The target is a DUF4269 domain-containing protein from Flavobacteriaceae, and the sequence used here may cover only one domain of it. The binding site lies mainly on a set of β-strands, where hydrophobic side chains sit beside acidic ones, and extends to nearby loops and a helix.

Target sequence: MDLDFTAIAYLKTGSAVQQQVYHTLTTHDVLECLEGYSPVVVGTFPLDIAIETSDIDIACHCMDIEVFQARVQAHFKNCRGFTDLIFSLRTEQTYVANFILDHFPIEIFAQTIPVAEQYGYRHMLIEHAILLERGPEFKAQVIALKRAGLKTEPTFAKLLGLTGDPYESLLTYK

The starting binder is a 66-residue minibinder: FYTEKQVFELLDFLAKNDLLKLIKPSDVTDKQAKIFYKYLGGAYYGLDEVSEDKFIKIWKKWAKTQ

Computed backbone of the complex, before any changes:
């Protein structure tokens, strides 16, 4: 059975924390506010490997980074802790906004390339496959290292014995 | 890029070439520096030897010159 990460219905029937994420996103119409920009929840909550400090990460695709910024600011700039930045990442124009809804930190991440080509989505698909293959003991190790302070991709690279830049080496795993 | 001067020069280069845009100076400048540090600070620019706290201090000095 294929999991469709481009929808959020799986969160509604997932773990307790995944259900809380679903509730926050639907109560505040977060994806609805981002309609037209292909919003996809990525990262640790879809994979059920989030820790207490984890963000709800939403990847978006836009054609004009400044127009997208204006859209996000129009809906979210008055949210608690709101900040944003436009920068170049791996030659792609990139926008990041951070704010808080309910008790969840939210991160909106947008680039001018399709979400399917973005590192965040690609990492999530690979990490999902590894979690299915390796099973619950591996998942527990991932969570333990993240609680010890490692970021997700470095954690996977460490447990798999990968060398070099984790964000690159994980993309070519297998 | 380990010295304060080298970090400052990197930020100047990025801003001059439209690779980094500050929205405006504000009391949330620390949070902007944290976003930059998260995505660009580690292996990408080799800033992982500069602690986040040290980077934020440099960023704040640099932002005042913009």
């Amino acid at each position: 059975m294929d999991l469709d990460f481009t929808a959020i219905a799986y969160l509604k029937t997932g773990s307790a924390v995944q259900q809380q994420v679903y509730h926050t996103l639907t109560t505040h119409d977060v994806l609805e506010c981002l309609e037209g920009y292909s919003p996809v929840v990525v990262g640790t909550f879809p994979l059920d490997i989030a820790i207490e400090t984890s963000d709800i990460d939403i990847a978006c695709h836009c054609m004009d980074i400044e127009v997208f910024q204006a859209r996000v600011q129009a809906h979210f700039k008055n949210c608690r802790g709101f900040t944003d930045l436009i920068f170049s990442l791996r030659t792609e124009q990139t926008y990041v906004a951070n704010f808080i809804l309910d008790h969840f930190p939210i991160e909106i991440f947008a680039q001018t390339i399709p979400v399917a080509e973005q590192y965040g989505y690609r990492h999530m698909l690979i990490e999902h496959a590894i979690l299915l293959e390796r099973g619950p003991e591996f998942k527990a190790q991932v969570i333990a290292l993240k609680r010890a302070g490692l970021k997700t991709e470095p954690t996977f690279a460490k447990l798999l014995g990968l060398t070099g830049d984790p964000y690159e080496s994980l993309l070519t795993y297998k | 890029f380990y010295t304060e001067k080298q970090v400052f020069e990197l930020l100047d280069f990025l801003a001059k070439n439209d690779l980094l845009k500050l929205i405006k100076p504000s009391d949330v400048t620390d949070k902007q520096a944290k976003i930059f540090y998260k995505y660009l600070g580690g292996a990408y620019y080799g800033l992982d030897e500069v602690s986040e706290d040290k980077f934020i201090k440099i960023w704040k000095k640099w932002a005042k010159t913009q």

Nothing here is measured in a laboratory: every structure and every outcome is a computed prediction.

In the starting model, helix 2 of the binder lies against the target's strands, touching L85, F87 and V96 and forming salt bridges with the target's D55 and E107. A binder loop runs alongside target residues I86 and S88. Each design below is made from the best one so far, called the current lead, and is compared with it. All changes are in the binder.

The first design carries G42K, at a helix 2 glycine that has no steady contact with the target. In the prediction, G42K appears highly beneficial to binding, and this design becomes the current lead. The binder shifts its pose: K42 makes a backbone hydrogen bond to target R90 and rests on target Y167, while binder F36 and A43 gain contacts and binder K21 and I35 lose some. The benefit may come less from lysine's charge than from replacing flexible glycine with a residue that supports the helix.

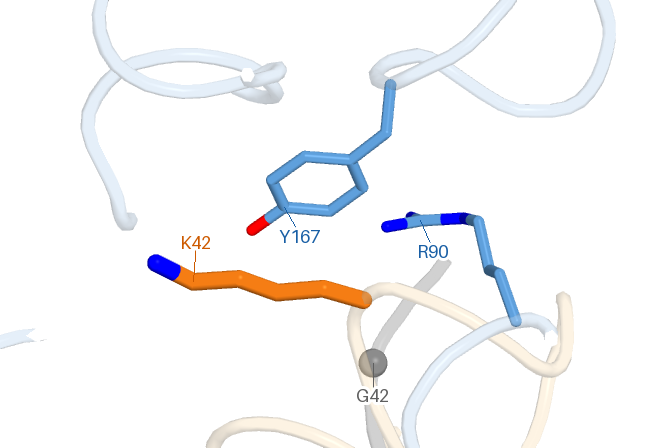
G42K near target R90 and Y167, with the old binder laid onto the new pose, the old residue in gray, the new one in orange and target residues in blue. Each close-up shows one of several predicted models, with close polar atoms joined by dashes; a bond that most other predictions lack is treated as absent in the text.

K38N replaces the helix 2 lysine that forms salt bridges with target D55 and E107. With this change, predicted affinity holds about steady, and the current lead is kept. N38 makes no lasting contact with the target. The salt bridges may add little overall, as is common for charges that water can solvate equally well.

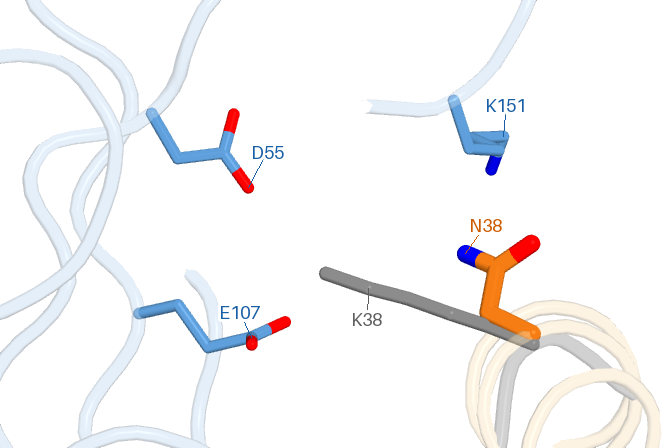
K38N beside target D55, E107 and K151.

F36H alters a helix 2 phenylalanine that lies against target L85 and F87. The computed effect is strongly unfavorable for binding, and the change is dropped. The binder can no longer be placed with confidence, so its new contacts are unknown. Histidine keeps a ring but adds polar nitrogens, which probably suit these two hydrophobic partners poorly.

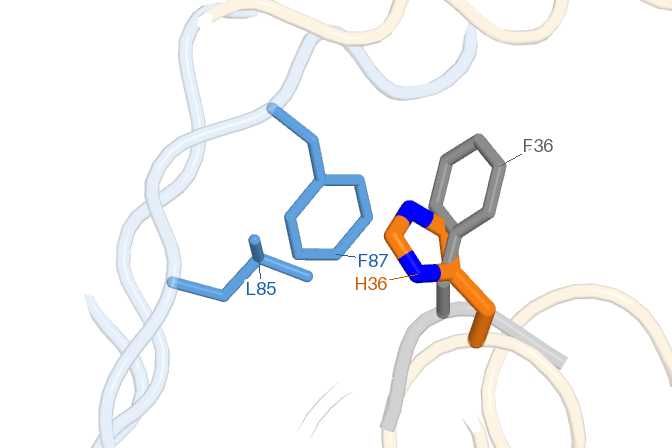
F36H with target L85 and F87.

F36L puts an aliphatic side chain at the same position, in place of the ring touching target L85 and F87. If the binder undergoes F36L, its complex is predicted to form more readily, so this design becomes the current lead. L36 keeps both partners, and neighboring I35 regains contact with target D84 and F87 while leaving target N98. Leucine may preserve the hydrophobic contact while letting the helix settle more comfortably on the strands.

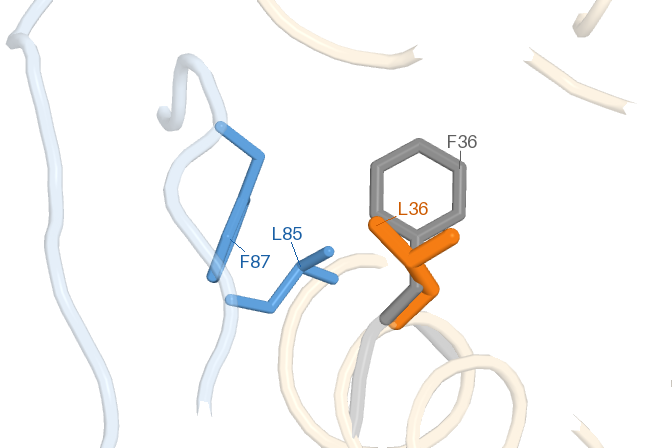
F36L with target L85 and F87.

The next design is L19F+A43E+Y45E. Binder loop residue L19 pairs its backbone with target S88, A43 in helix 2 touches target R90, and loop residue Y45 lies across target G164, D165 and P166, hydrogen bonding to the G164 backbone. The variant shows much poorer predicted binding and is set aside. No reliable pose emerges, and no single change can be blamed. One possibility is that E45 gives up the ring's packing while bringing a negative charge close to target D165.

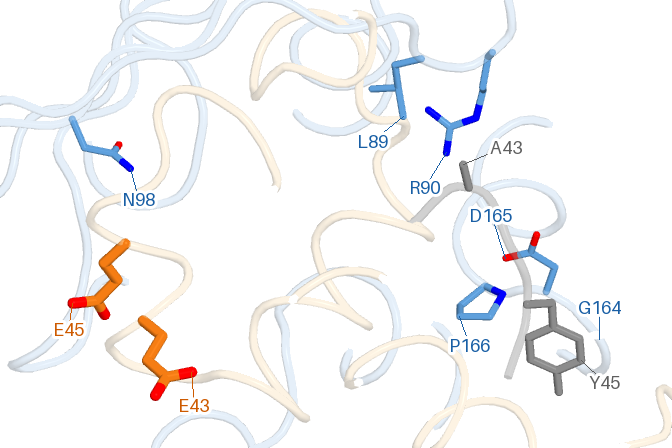
Y45E and A43E, with the variant laid onto the earlier design's pose, near target L89, R90, G164, D165 and P166.

L40V shortens a helix 2 leucine that has no consistent target contact in the current lead. The change appears inconsequential for predicted binding and is not retained. V40 only grazes target L89, and the backbone hydrogen bonds of binder L19 and K21 rearrange along the target. Position 40 seems peripheral enough to accept either side chain.

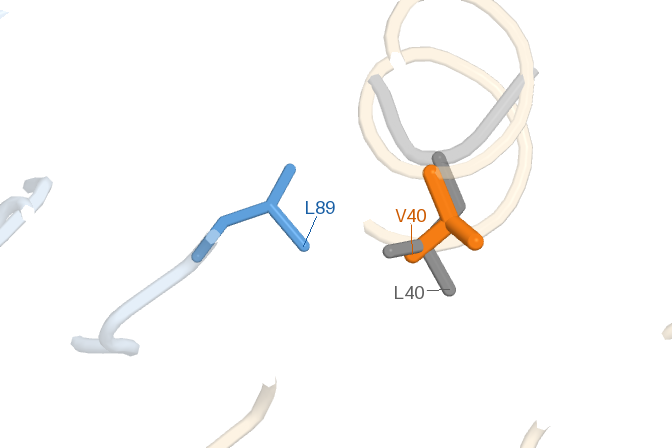
L40V beside target L89.

L36Q replaces the leucine that sits on target L85 and F87 with an amide of similar size. When the binder is modified in this way, its predicted affinity falls sharply, and L36 stays. The model finds no dependable placement for the variant. Together with the histidine result, this suggests that position 36 must be nonpolar, since burying a polar group against these residues would strip away water without supplying a hydrogen bond partner.

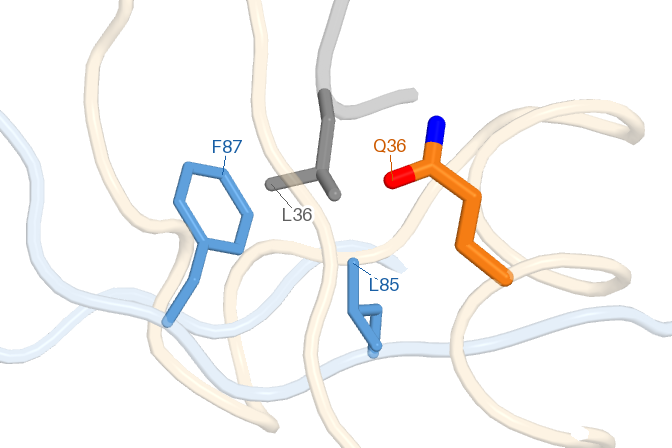
L36Q, with the variant laid onto the earlier design's pose, near target L85 and F87.

L22N+K31N+G41S changes a loop leucine that touches target I86, a helix 2 lysine that touches target T83, and a helix 2 glycine that just brushes target Y167. The predicted effect is favorable for binding, and all three changes pass into the current lead. N22 and N31 keep the same partners, while S41 has no steady contact. These contacts do not explain the gain, and it cannot be assigned to any one change.

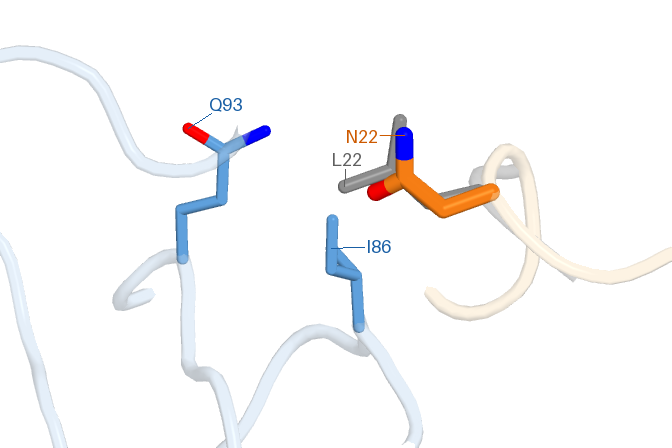
L22N with target I86 and Q93.

Y39H alters a central helix 2 residue, whose ring contacts target F87, L89, V96, E107 and F109 and which hydrogen bonds to E107. If the binder undergoes Y39H, its complex is expected to form about as readily, so tyrosine is kept. H39 preserves the hydrophobic contacts and the hydrogen bond. Histidine probably fits here, unlike at position 36, because an acidic partner is available for its polar ring.

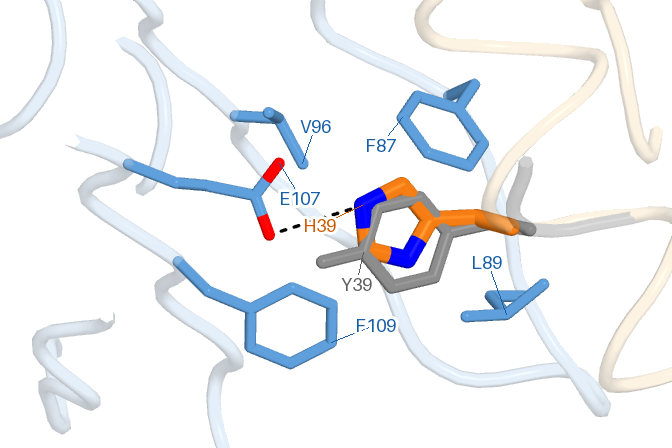
Y39H among target F87, L89, V96, E107 and F109.

In Y2W+K42E+Y45E, the original Y2 is a loop residue without steady target contact, K42 meets target R90 and Y167, and Y45 covers target G164 to P166. This variant shows poorer predicted binding and is not carried forward. W2 still makes no steady contact and E42 keeps the contacts of lysine, but E45 touches only target D165 and loses the hydrogen bond to G164. The loss of tyrosine is a plausible cause, although the other changes, including the charge reversal at position 42, may contribute.

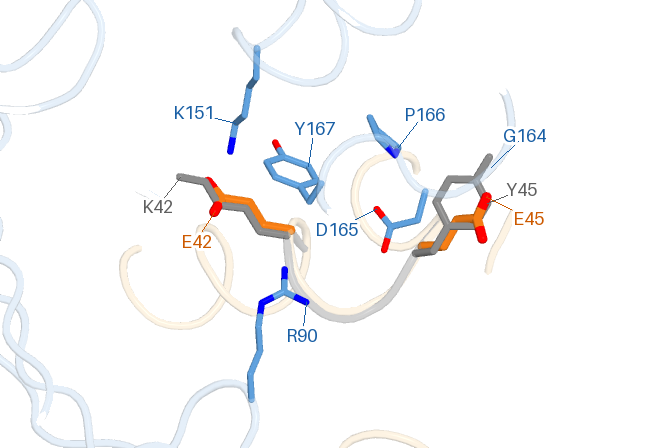
K42E and Y45E with target R90, G164, D165, P166 and Y167.

K42A trims the lysine that contacts target Y167 and bonds through its backbone to target R90. In the model, K42A appears to make little difference to binding, and the current lead stands. A42 keeps both interactions. The long, charged side chain therefore seems dispensable, which supports the idea that G42K helps mainly by replacing glycine.

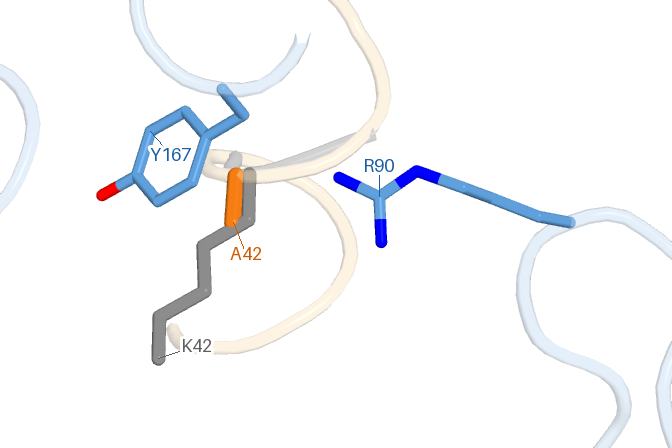
K42A with target R90 and Y167.

I35Y places an aromatic ring where a helix 2 isoleucine nestles among target T83, D84, L85, F87 and V96. With this change, computed affinity falls, and isoleucine is retained. Y35 reaches only target T83 and N98, and binder N31 loses its contact with T83. Tyrosine is probably too bulky for the hydrophobic space that the compact, branched isoleucine fills.

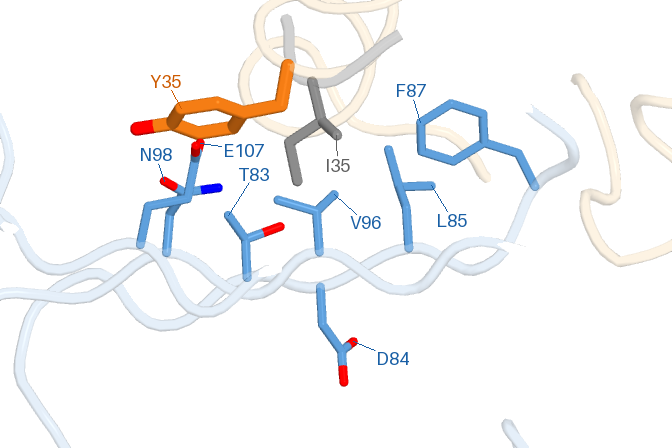
I35Y among target T83, D84, L85, F87, V96 and N98.

N31T+Q32R+K38H lies entirely in helix 2. N31 touches target T83, Q32 touches target L85 and hydrogen bonds to the backbone of target D84, and K38 pairs with target D55 and E107. The predicted effect is strongly unfavorable for binding, and the design is discarded. T31 still meets T83 and R32 adds a salt bridge to D84, but R32 leaves L85, H38 loses the lysine's salt bridges, and binder N22, I23 and I35 each give up a contact. The new charge pair apparently cannot offset the disturbed packing, though the changes are not separated here.

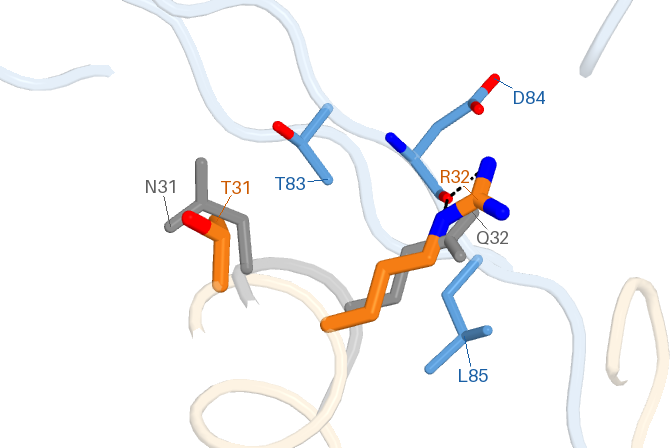
Q32R and N31T with target T83, D84 and L85.

Y39I exchanges the tyrosine that bonds to target E107 and lies among target F87, L89, V96 and F109 for a purely hydrophobic residue. If the binder undergoes Y39I, its complex is predicted to form less readily, so Y39 remains. I39 keeps the hydrophobic partners but loses E107, and binder I35 slips off target L85 and F87. Since histidine is tolerated, position 39 seems to favor a flat ring that can also donate a hydrogen bond.

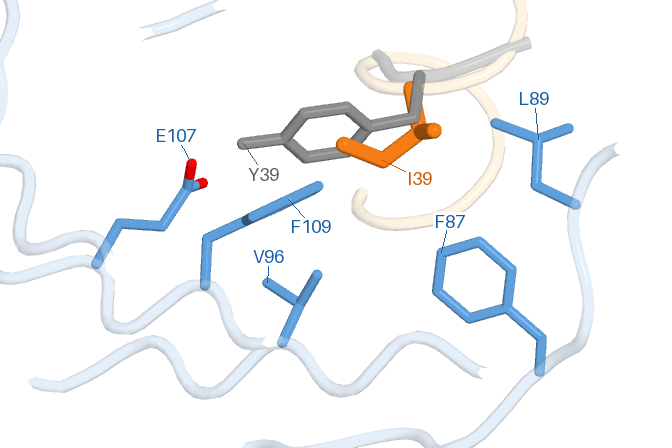
Y39I among target F87, L89, V96, E107 and F109.

N31T now stands alone, changing the asparagine that rests on target T83. The N31T variant shows essentially unchanged predicted binding and is not adopted. T31 adds a hydrogen bond to T83, while binder I35 loses touch with that residue. The large loss with N31T+Q32R+K38H thus probably arises from the other two changes or from the combination.

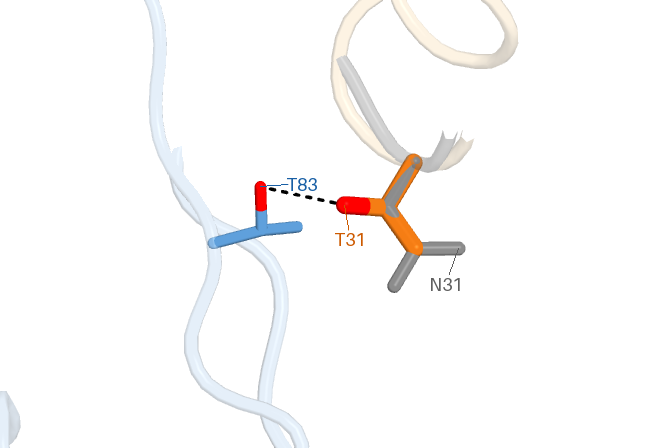
N31T beside target T83.

A15S+Y39H+A43D changes a helix 1 alanine with no steady target contact, the tyrosine that bonds to target E107, and the alanine against target R90. In the prediction, the combination appears detrimental to binding, and the current lead is kept. S15 remains without a partner, H39 keeps its hydrogen bond, and D43 gains contact with target L89, a salt bridge with R90 and a hydrogen bond to the R90 backbone. The contacts do not account for the loss. Y39H alone is neutral, so one possibility is that serine and aspartate support their helices less well than alanine does.

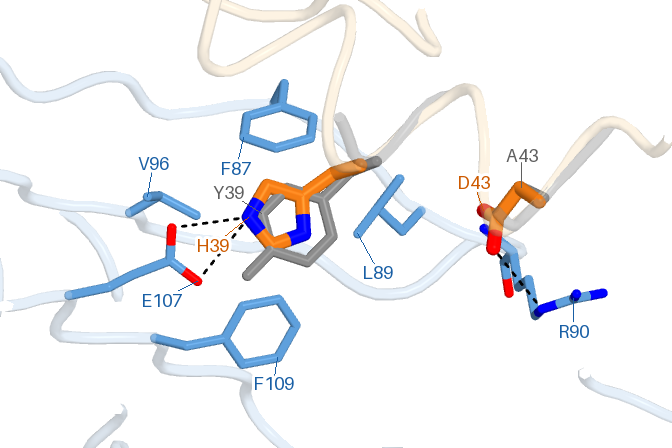
Y39H and A43D with target F87, L89, R90, V96, E107 and F109.

L19M+I23K+A43E changes two loop residues, which touch target S88 and L85 respectively, and the helix 2 alanine beside target R90. With the binder so modified, predicted affinity holds about steady, and the current lead is unchanged. M19 pairs its backbone with S88, K23 still touches L85, and E43 forms a salt bridge and hydrogen bonds with R90. These gains may be offset as binder N22 leaves target I86 and binder I35 leaves target L85. Glutamate at position 43 is tolerated in this setting, which points toward the other changes in L19F+A43E+Y45E as the likelier cause of that design's loss.

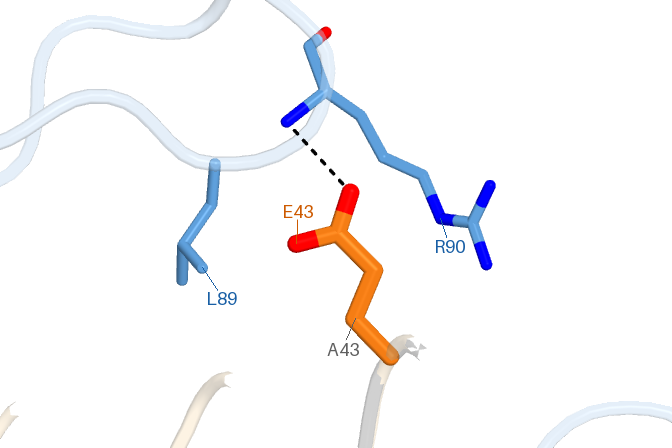
A43E with target L89 and R90.

The best design overall carries L22N+K31N+F36L+G41S+G42K. It is predicted to bind far better than the starting binder, and its interface is modelled with confidence.

Its sequence: FYTEKQVFELLDFLAKNDLLKNIKPSDVTDNQAKILYKYLSKAYYGLDEVSEDKFIKIWKKWAKTQ

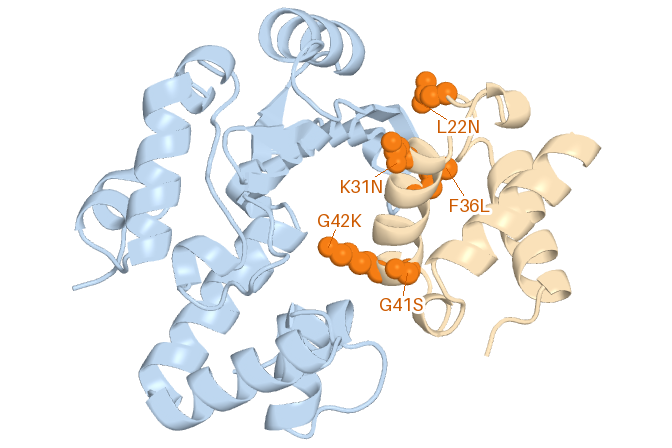
The whole final complex, with the target in pale blue, the binder in pale orange and the side chains that differ from the start as orange spheres.

The predictions favor a binder whose helix 2 covers the target's hydrophobic patch around L85, F87 and V96 with well-fitted side chains. Binder position 35 prefers isoleucine to bulky tyrosine, and position 36 needs a nonpolar residue, with leucine ahead of phenylalanine. Position 39 is best served by a ring that can hydrogen bond to target E107, either tyrosine or histidine. At position 42, lysine and alanine both maintain contact with target R90 and Y167. Tyrosine at position 45, lying over target G164 to P166, and glutamine at position 32 seem worth keeping, although that evidence comes only from combined changes. Likewise, binder N22, N31 and S41 are favored only as a group.

The predictions argue against polar residues at binder position 36, a large ring at 35, an aliphatic replacement at 39, glycine at 42 and probably glutamate at 45. They give little reward for salt bridges: those of binder K38 can be removed at little cost, and no design that adds one to target D84 or R90 comes out ahead. Against this target, the modelled gains appear to depend more on close hydrophobic fit and a well-seated helix than on charge pairing.